# Substitutions in a minibinder against a hemerythrin-like domain-containing protein

The target was a hemerythrin-like domain-containing protein from unclassified Acidobacteriota.

Target sequence: MKVTLLLRNDHDAIKSLFSKYKKAGARNQNGKKELFEAVRRELMIHSQMETEIFYPALTGTSSKTATQLVSTAVEEHDSMEKLLDQIGAMSPTDREFDSRIDDLIQAVESHIEKEEQEIFDEARKTLPEHRLEELGLEIEDRKKILGQLAA

Starting binder sequence: DIDDLERQFRRFKRRFYAAKRANDNFLARRIYRAFRLFLVQAFGLVRNVLYQFRRAGNPADAAFYKRRLARLRRLRDAARRFVLEIRRYLRASQ

Computed backbone of the complex, before any changes:
């Protein structure tokens, strides 16, 4: 599977968790906490695959555009991680918990949109098809290791 | 080059521990942000040297790239551990 399709599947999984969160009732505080922790886990593993595998391969093409796009994306990863840490320190019964989750959803969906529109396009322009396939395999293998360690 | 990456990593560590001793969480977060870009660079060099090792046409070239790869993998592993340490600090400081 090409890396861009695999990462898009990650984005779809994260959006699905956001949808489940939005449908959870106000009294389902344990369900909301579980959904948040699932989002946190998916986002952190996803971001790590980009930092360790996808972004290094893209910037390795010597494309100035790729370097600039990756720099911006890494800043967005830091901002999302800060939100995850802030929400993680909150009780799901906190009146602002839903508001902070909405902030996270907005930041993540904005990041995903930019990545799918700009970074994936740059990857297709600068990396041959077989490299996109190899990167996908590397990410799948690395995710198996990280999923085992994070459990 | 590898020497430069190793020097940069030592500098990141010194700056982070200074920020930690000062309880300067804004500086610690900024150092972490810059370090995330350093990680992309370090992992990129690992990938390039691994490719060169796999494509080496003779034993001398293969041995050369193998030694470079061993240094870079140690740096990568140390950088991964440092990320975990920074993250624990930043989370505890929330």
């Amino acid at each position: 599977m090409k890396v861009t399709l695999l990462l898009r599947n990650d984005h779809d999984a994260i959006k699905s968790l956001f949808s489940k969160y939005k449908k959870a009732g106000a009294r389902n505080q344990n369900g909301k906490k579980e959904l948040f922790e699932a989002v946190r886990r998916e986002l952190m593993i996803h971001s790590q695959m980009e930092t360790e595998i996808f972004y290094p391969a893209l910037t390795g093409t010597s494309s100035k555009t790729a370097t600039q796009l990756v720099s911006t994306a890494v800043e967005e990863h830091d901002s999302m991680e800060k939100l995850l840490d802030q929400i993680g320190a909150m009780s799901p019964t906190d009146r602002e918990f839903d508001s902070r989750i909405d902030d996270l959803i907005q930041a993540v969906e904005s990041h995903i949109e930019k990545e799918e529109q700009e970074i994936f396009d740059e990857a297709r322009k600068t990396l041959p098809e077989h490299r996109l396939e190899e990167l996908g395999l590397e990410i799948e293998d690395r995710k198996k290791i990280l999923g085992q360690l994070a459990a | 080059d590898i020497d430069d990456l190793e020097r940069q990593f030592r500098r990141f560590k010194r700056r982070f521990y200074a920020a930690k001793r000062a309880n300067d969480n804004f500086l610690a977060r900024r150092i972490y942000r810059a370090f995330r870009l350093f990680l992309v660079q370090a992992f990129g060099l690992v990938r390039n040297v691994l490719y060169q090792f796999r494509r080496a046409g003779n034993p001398a070239d293969a041995a050369f790239y193998k030694r470079r790869l061993a240094r870079l993998r140690r740096l990568r592993d140390a950088a991964r551990r440092f990320v975990l340490e920074i993250r624990r600090y930043l989370r505890a400081s929330q």

All structures and binding effects reported here were computed, and none was measured.

## Design 1: R80V

Carrying R80V, the binder was predicted to attach to the target far less firmly than the starting design. Arg80, in the binder's helix 3, had formed a salt bridge with target Glu52, despite lying near the like-charged target Arg142. The short, uncharged valine made no lasting contact, and binder Arg29 also lost its salt bridge with target Asp85. These charge pairs probably mattered in the starting sequence, which remained the working design.

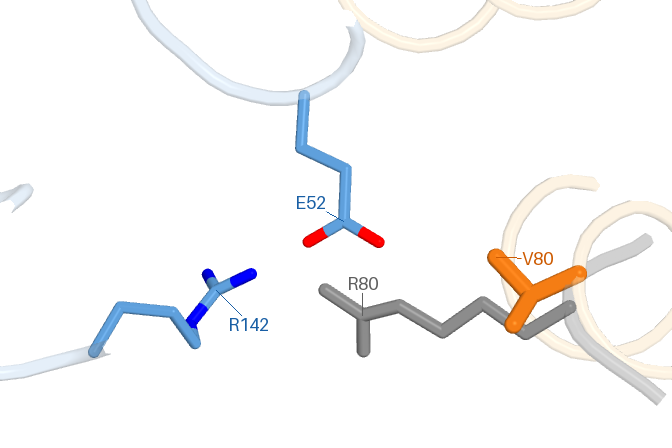
R80V with target Glu52 and Arg142, showing the old side chain in gray, the new one in orange and target residues in blue. Dashes in these pictures mark polar contacts in a single prediction; the description keeps to bonds found in a majority of the models.

## Design 2: R80I

R80I was expected to weaken the complex greatly. Isoleucine, although larger than valine, likewise had no charge to pair with target Glu52. The binder could not be placed reliably on the target, so this explanation rested on chemistry alone. The working design kept Arg80.

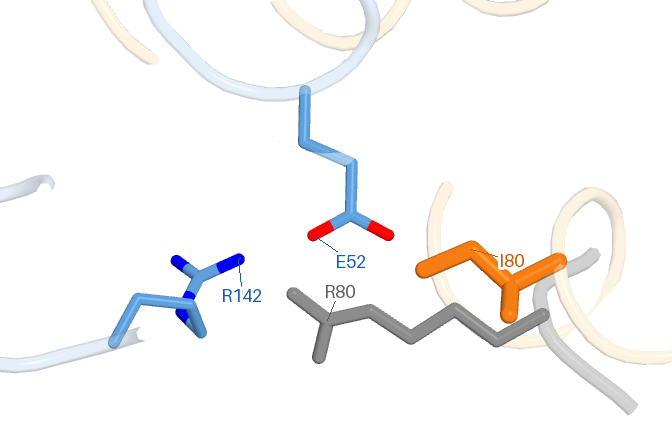
R80I with target Glu52 and Arg142.

## Design 3: R36L+N48A

Set against the working design, the R36L+N48A variant was a much weaker predicted binder. Arg36, in the binder's helix 2, had lain against target Val74, His77 and Asp78 and paired with Glu81, whereas binder Asn48 had made no consistent contact. The variant gave no dependable bound arrangement. Loss of the arginine seemed the likelier cause, but this design did not separate the substitutions, and neither was kept.

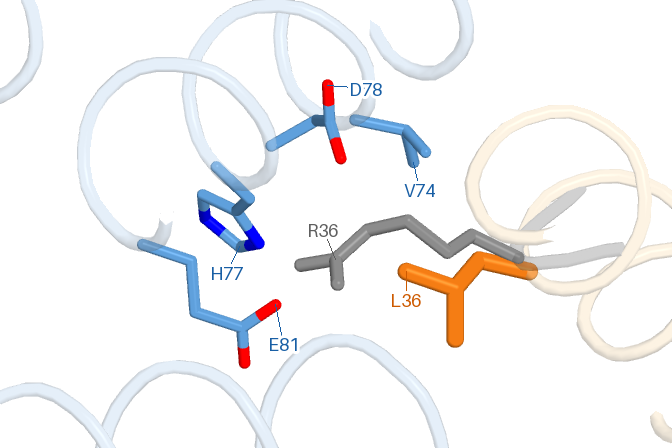
R36L, with the variant overlaid on the earlier design's pose, beside target Val74, His77, Asp78 and Glu81.

## Design 4: L50R

With L50R, the binder was modelled as attaching more firmly. Leu50, in its helix 2, had not engaged the target steadily, while the new arginine formed a salt bridge with target Glu138, already a partner of binder Arg47. The longer, positive side chain probably helped by reaching a carboxylate that leucine could not use. This variant became the working design.

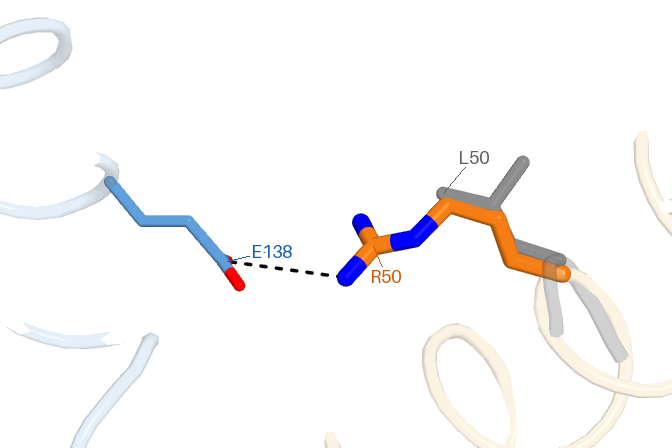
L50R with target Glu138.

## Design 5: R36L

R36L alone was expected to weaken the complex severely. Leucine preserved neither the arginine's salt bridge with target Glu81 nor its packing against Val74, His77 and Asp78. The binder shifted, losing contacts from its Arg29, Leu39 and Arg87 to target Asp85, Thr51 and Glu81, respectively. This suggested that Arg36 helped set the position of the whole binder, and the working design retained it.

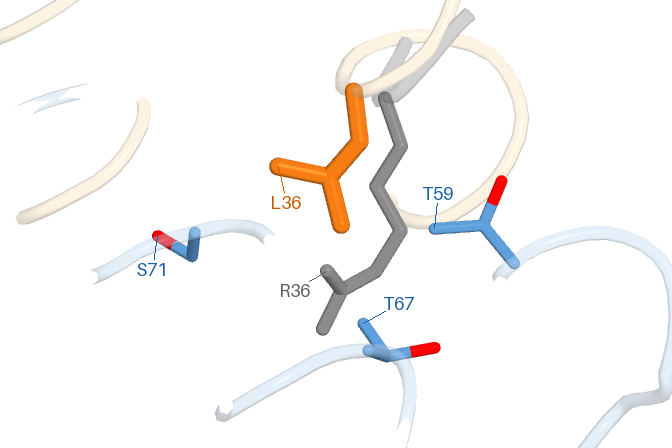
R36L, with the old binder overlaid on the new pose, beside target Thr59, Thr67 and Ser71.

## Design 6: A60R+R80V

The A60R+R80V variant was computed to be a far weaker binder than the working design. Binder position 60, in helix 3, had no stable target contact as either alanine or arginine. Val80 again gave up the salt bridge with target Glu52, while target Asp85 exchanged binder Arg29 for Arg91 as a salt-bridge partner. The result resembled that of R80V alone, although the effect of A60R remained unresolved. Both were discarded.

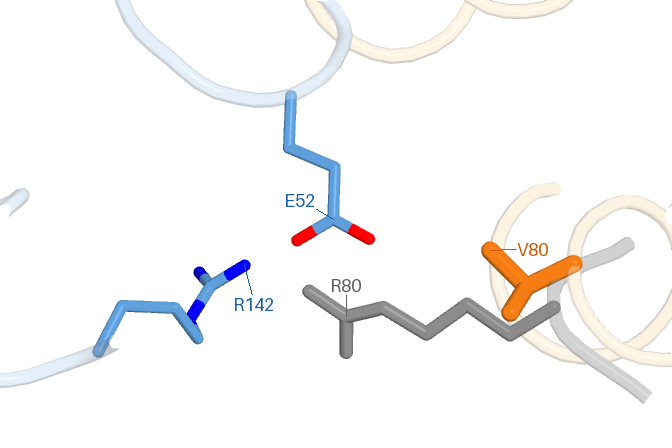
R80V with target Glu52 and Arg142.

## Design 7: V83R+R91V

Carrying V83R+R91V, the binder was predicted to hold the target more firmly. In its helix 3, Val83 had lacked a steady partner, and Arg83 formed a salt bridge with target Glu81. Val91 kept the packing against target Asp85 while removing a positive charge from the vicinity of target Arg40.

Binder Gln94 gained a hydrogen bond to the backbone of target Asp85, although binder Arg29 lost its packing against target Lys82 and its bridge to Asp85. Added attraction and reduced repulsion were both plausible causes, and the pair entered the working design together.

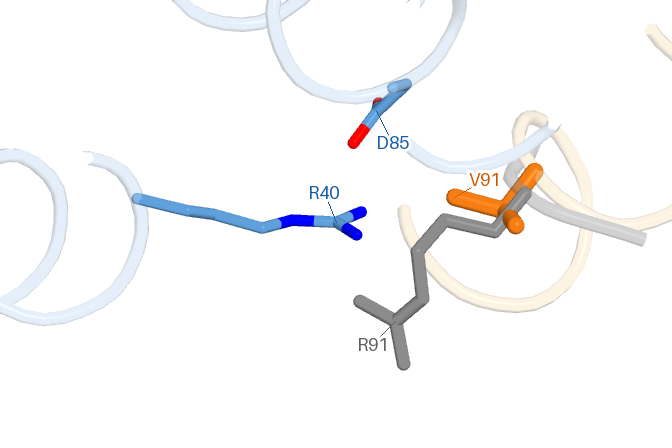
R91V with target Arg40 and Asp85.

## Design 8: R47F+R87Y

R47F+R87Y was expected to leave the complex much weaker. Binder Arg47 had rested on target Pro56 and Ala57 and paired with Glu138, whereas phenylalanine lay against target Arg131. In helix 3, binder Tyr87 replaced salt bridges to target Glu81 and Asp85 with a hydrogen bond and packing at Asp85. Binder Arg83 lost its bridge to Glu81 as well. Removing like charges near target Arg131 and Arg40 apparently did not offset these losses, and the pair was dropped.

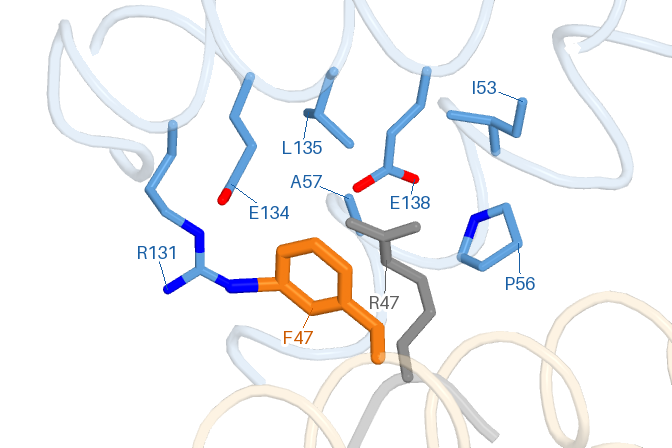
R47F with target residues including Pro56, Ala57, Arg131 and Glu138.

## Design 9: R47V+R80D

Relative to the working design, the R47V+R80D variant was a far weaker binder in the prediction. Binder Val47 only grazed target Glu52, Pro56 and Arg131, and binder Asp80 found no lasting partner. The former arginines' salt bridges to target Glu138 and Glu52 disappeared, as did that between binder Arg83 and target Glu81. Glu52 may also have repelled the aspartate. Neither substitution was carried forward.

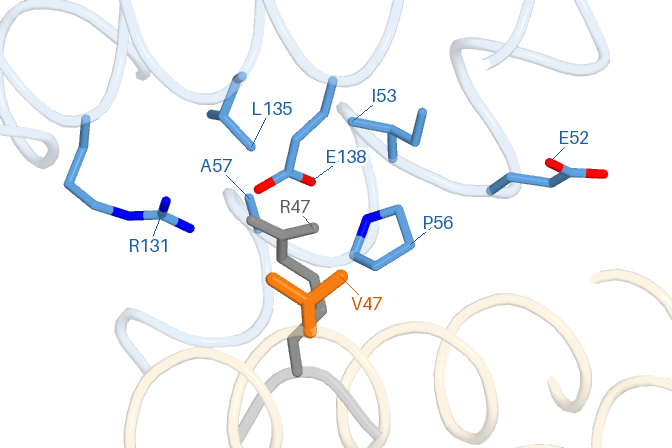
R47V with target residues including Glu52, Pro56, Arg131 and Glu138.

## Design 10: R47Y

With R47Y, the binder was predicted to attach much less firmly. Tyrosine lay against target Ile53 and hydrogen-bonded to Glu138, replacing the arginine's packing at Pro56 and Ala57 and its salt bridge to Glu138. A rigid, neutral ring seemed to suit this site poorly, even with a hydroxyl that reached the same carboxylate. Arg47 stayed in the working design.

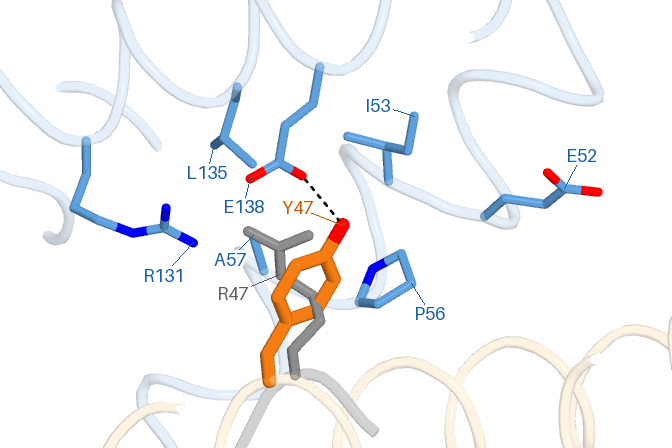
R47Y with target residues including Ile53, Pro56, Ala57 and Glu138.

## Design 11: R33Y+R36L

R33Y+R36L was expected to weaken the complex greatly. In helix 2, binder Arg33 had touched target Asp78, while Tyr33 hydrogen-bonded to target Ser71 and lay against Val74 and Glu75. Binder Leu36 contacted target Val74 and Asp78 but could not pair with Glu81, and binder Gln94 lost its hold on target Asp85. The outcome matched the other designs containing R36L, so it said little about Tyr33 itself. The working design was unchanged.

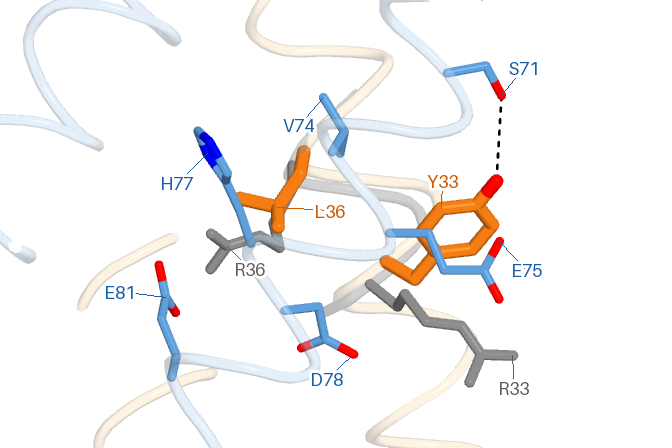
R33Y+R36L with target Ser71, Val74, Glu75, His77, Asp78 and Glu81.

## Design 12: L39Y+R47G

Set against the working design, the L39Y+R47G variant was predicted to be a roughly equivalent binder. In helix 2, binder Leu39 had only brushed target Thr51, whereas tyrosine packed against Thr51, Glu52 and Pro56. Gly47 gave up the arginine's contacts, including the bridge to target Glu138, but also its proximity to target Arg131.

Binder Arg29 and Arg36 gained salt bridges with target Asp85 and Asp78, respectively. These gains and the tyrosine's packing may have compensated for losing Arg47, although neither substitution was examined alone. The pair was not adopted.

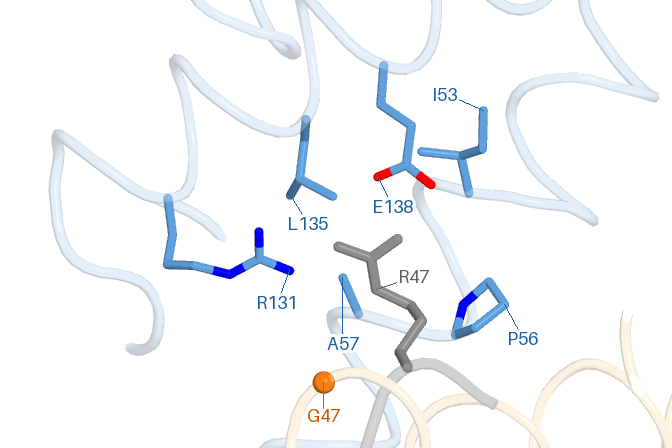
R47G with target residues including Pro56, Ala57, Arg131 and Glu138.

## Design 13: R80V

Carrying R80V, the binder was now modelled as attaching about as firmly as the working design. Valine again lost the salt bridge with target Glu52, while binder Arg29 regained contact with target Lys82 and binder Arg47 left target Pro56. These contacts did not explain the contrast with designs 1 and 6. The binder had since acquired V83R+R91V, which may have made helix 3 less dependent on Arg80. The working design stayed as it was.

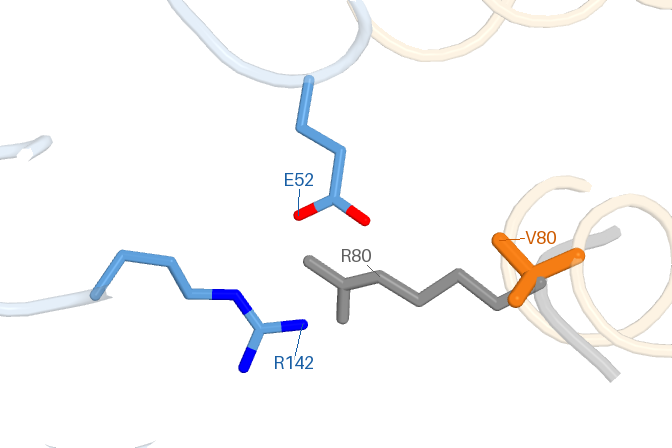
R80V with target Glu52 and Arg142.

## Design 14: L37H+N48A

L37H+N48A was expected to strengthen the complex. In helix 2, binder Leu37 had made only glancing contact with target Ser71 and Val74. Histidine packed against both and against Glu75, to which it also hydrogen-bonded. Binder position 48 still had no steady contact.

Binder Arg29 recovered its contact with target Lys82 and its bridge to Asp85, while binder Val91 lost its packing and Gln94 its hydrogen bond at that aspartate. The polar ring probably suited this partly polar patch better than leucine, though a contribution from helix-favoring Ala48 could not be excluded. Both substitutions joined the working design.

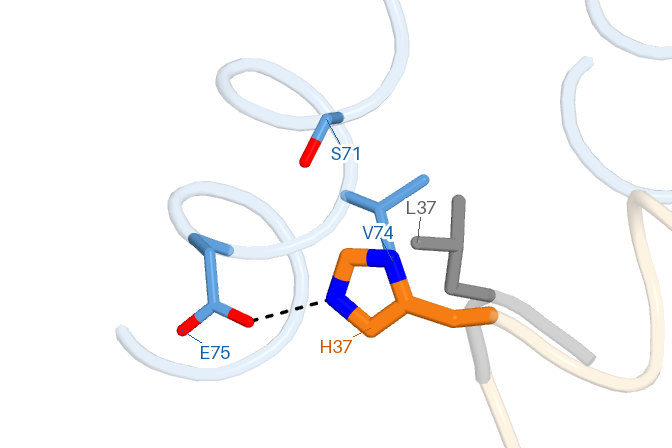
L37H with target Ser71, Val74 and Glu75.

## Design 15: R29Y+F43N

The R29Y+F43N variant was computed to be a much weaker binder than the working design. In helix 2, binder Tyr29 kept contact with target Lys82 but lost the salt bridge with Asp85. Binder Asn43 still touched target Glu52 and Pro56, though with less nonpolar surface than phenylalanine offered. Binder Arg33 and His37 also stopped packing against target Glu75. Either substitution could have caused the decline, and neither was kept.

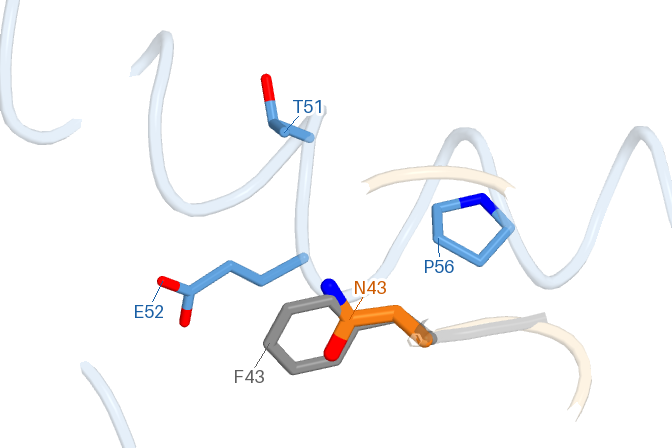
F43N with target Thr51, Glu52 and Pro56.

## Design 16: R36F+R80G

With R36F+R80G, the binder was predicted to attach far less firmly. Its Arg36 had paired with target Asp78 and Glu81, and its Arg80 with target Glu52. Neither phenylalanine nor glycine could form such salt bridges, and glycine may also have loosened helix 3. The variant's placement was too uncertain to assign new contacts, and the working design was retained.

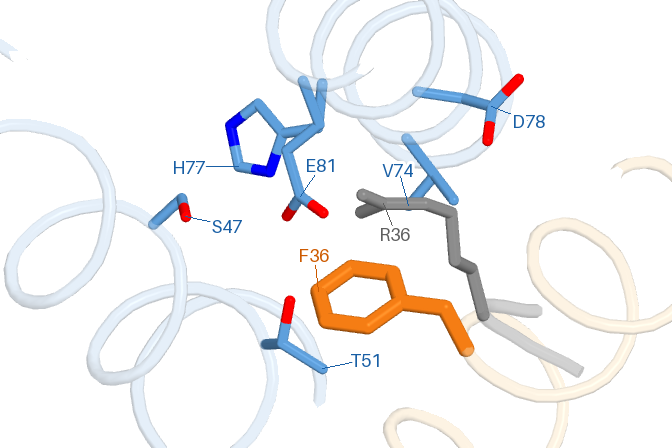
R36F, with the variant overlaid on the earlier design's pose, beside target residues including Val74, His77, Asp78 and Glu81.

## Final design: L37H+N48A+L50R+V83R+R91V

Design 14 was the best overall. It was predicted to bind far better than the starting design, and its interface was modelled with confidence.

Final binder sequence: DIDDLERQFRRFKRRFYAAKRANDNFLARRIYRAFRHFLVQAFGLVRAVRYQFRRAGNPADAAFYKRRLARLRRLRDAARRFRLEIRRYLVASQ

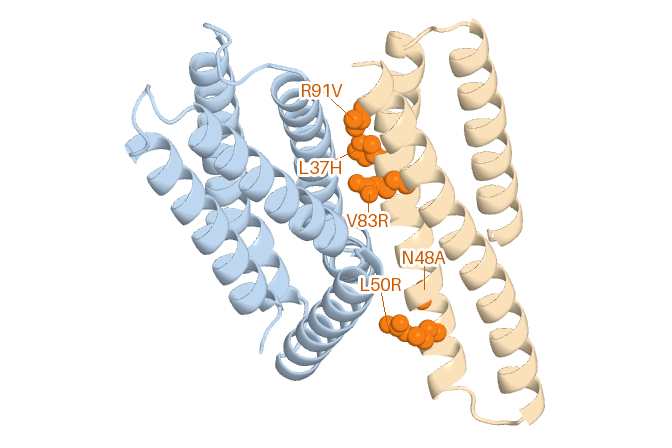
The whole final complex, with the target in pale blue, the binder in pale orange and side chains that differ from the start as orange spheres.

## What the predictions favored

The predictions favored long, positive side chains on binder helices 2 and 3, facing the target's acidic residues. Binder Arg36, paired with target Asp78 and Glu81, had the firmest support, since every design lacking it fared far worse. Binder Arg47 and Arg50 engaged target Glu138, binder Arg80 engaged Glu52, and binder Arg29, Arg33, Arg83 and Arg87 covered the target's acidic stretch from Glu75 to Asp85.

Alongside these charges, the binder's nonpolar Leu39, Val40 and Phe43 covered the patch around target Thr51, Tyr55 and Pro56. A hydrogen-bonding histidine at binder position 37 and an uncharged residue at 91, where arginine had approached target Arg40, were each favored as part of a pair.

The main changes to avoid were leucine at binder position 36, aromatic rings at 47 and the removal of several salt-bridging arginines at once. Loss of Arg47 was tolerated only as glycine alongside Tyr39, and loss of Arg80 only as valine after V83R+R91V. Neither improved predicted binding.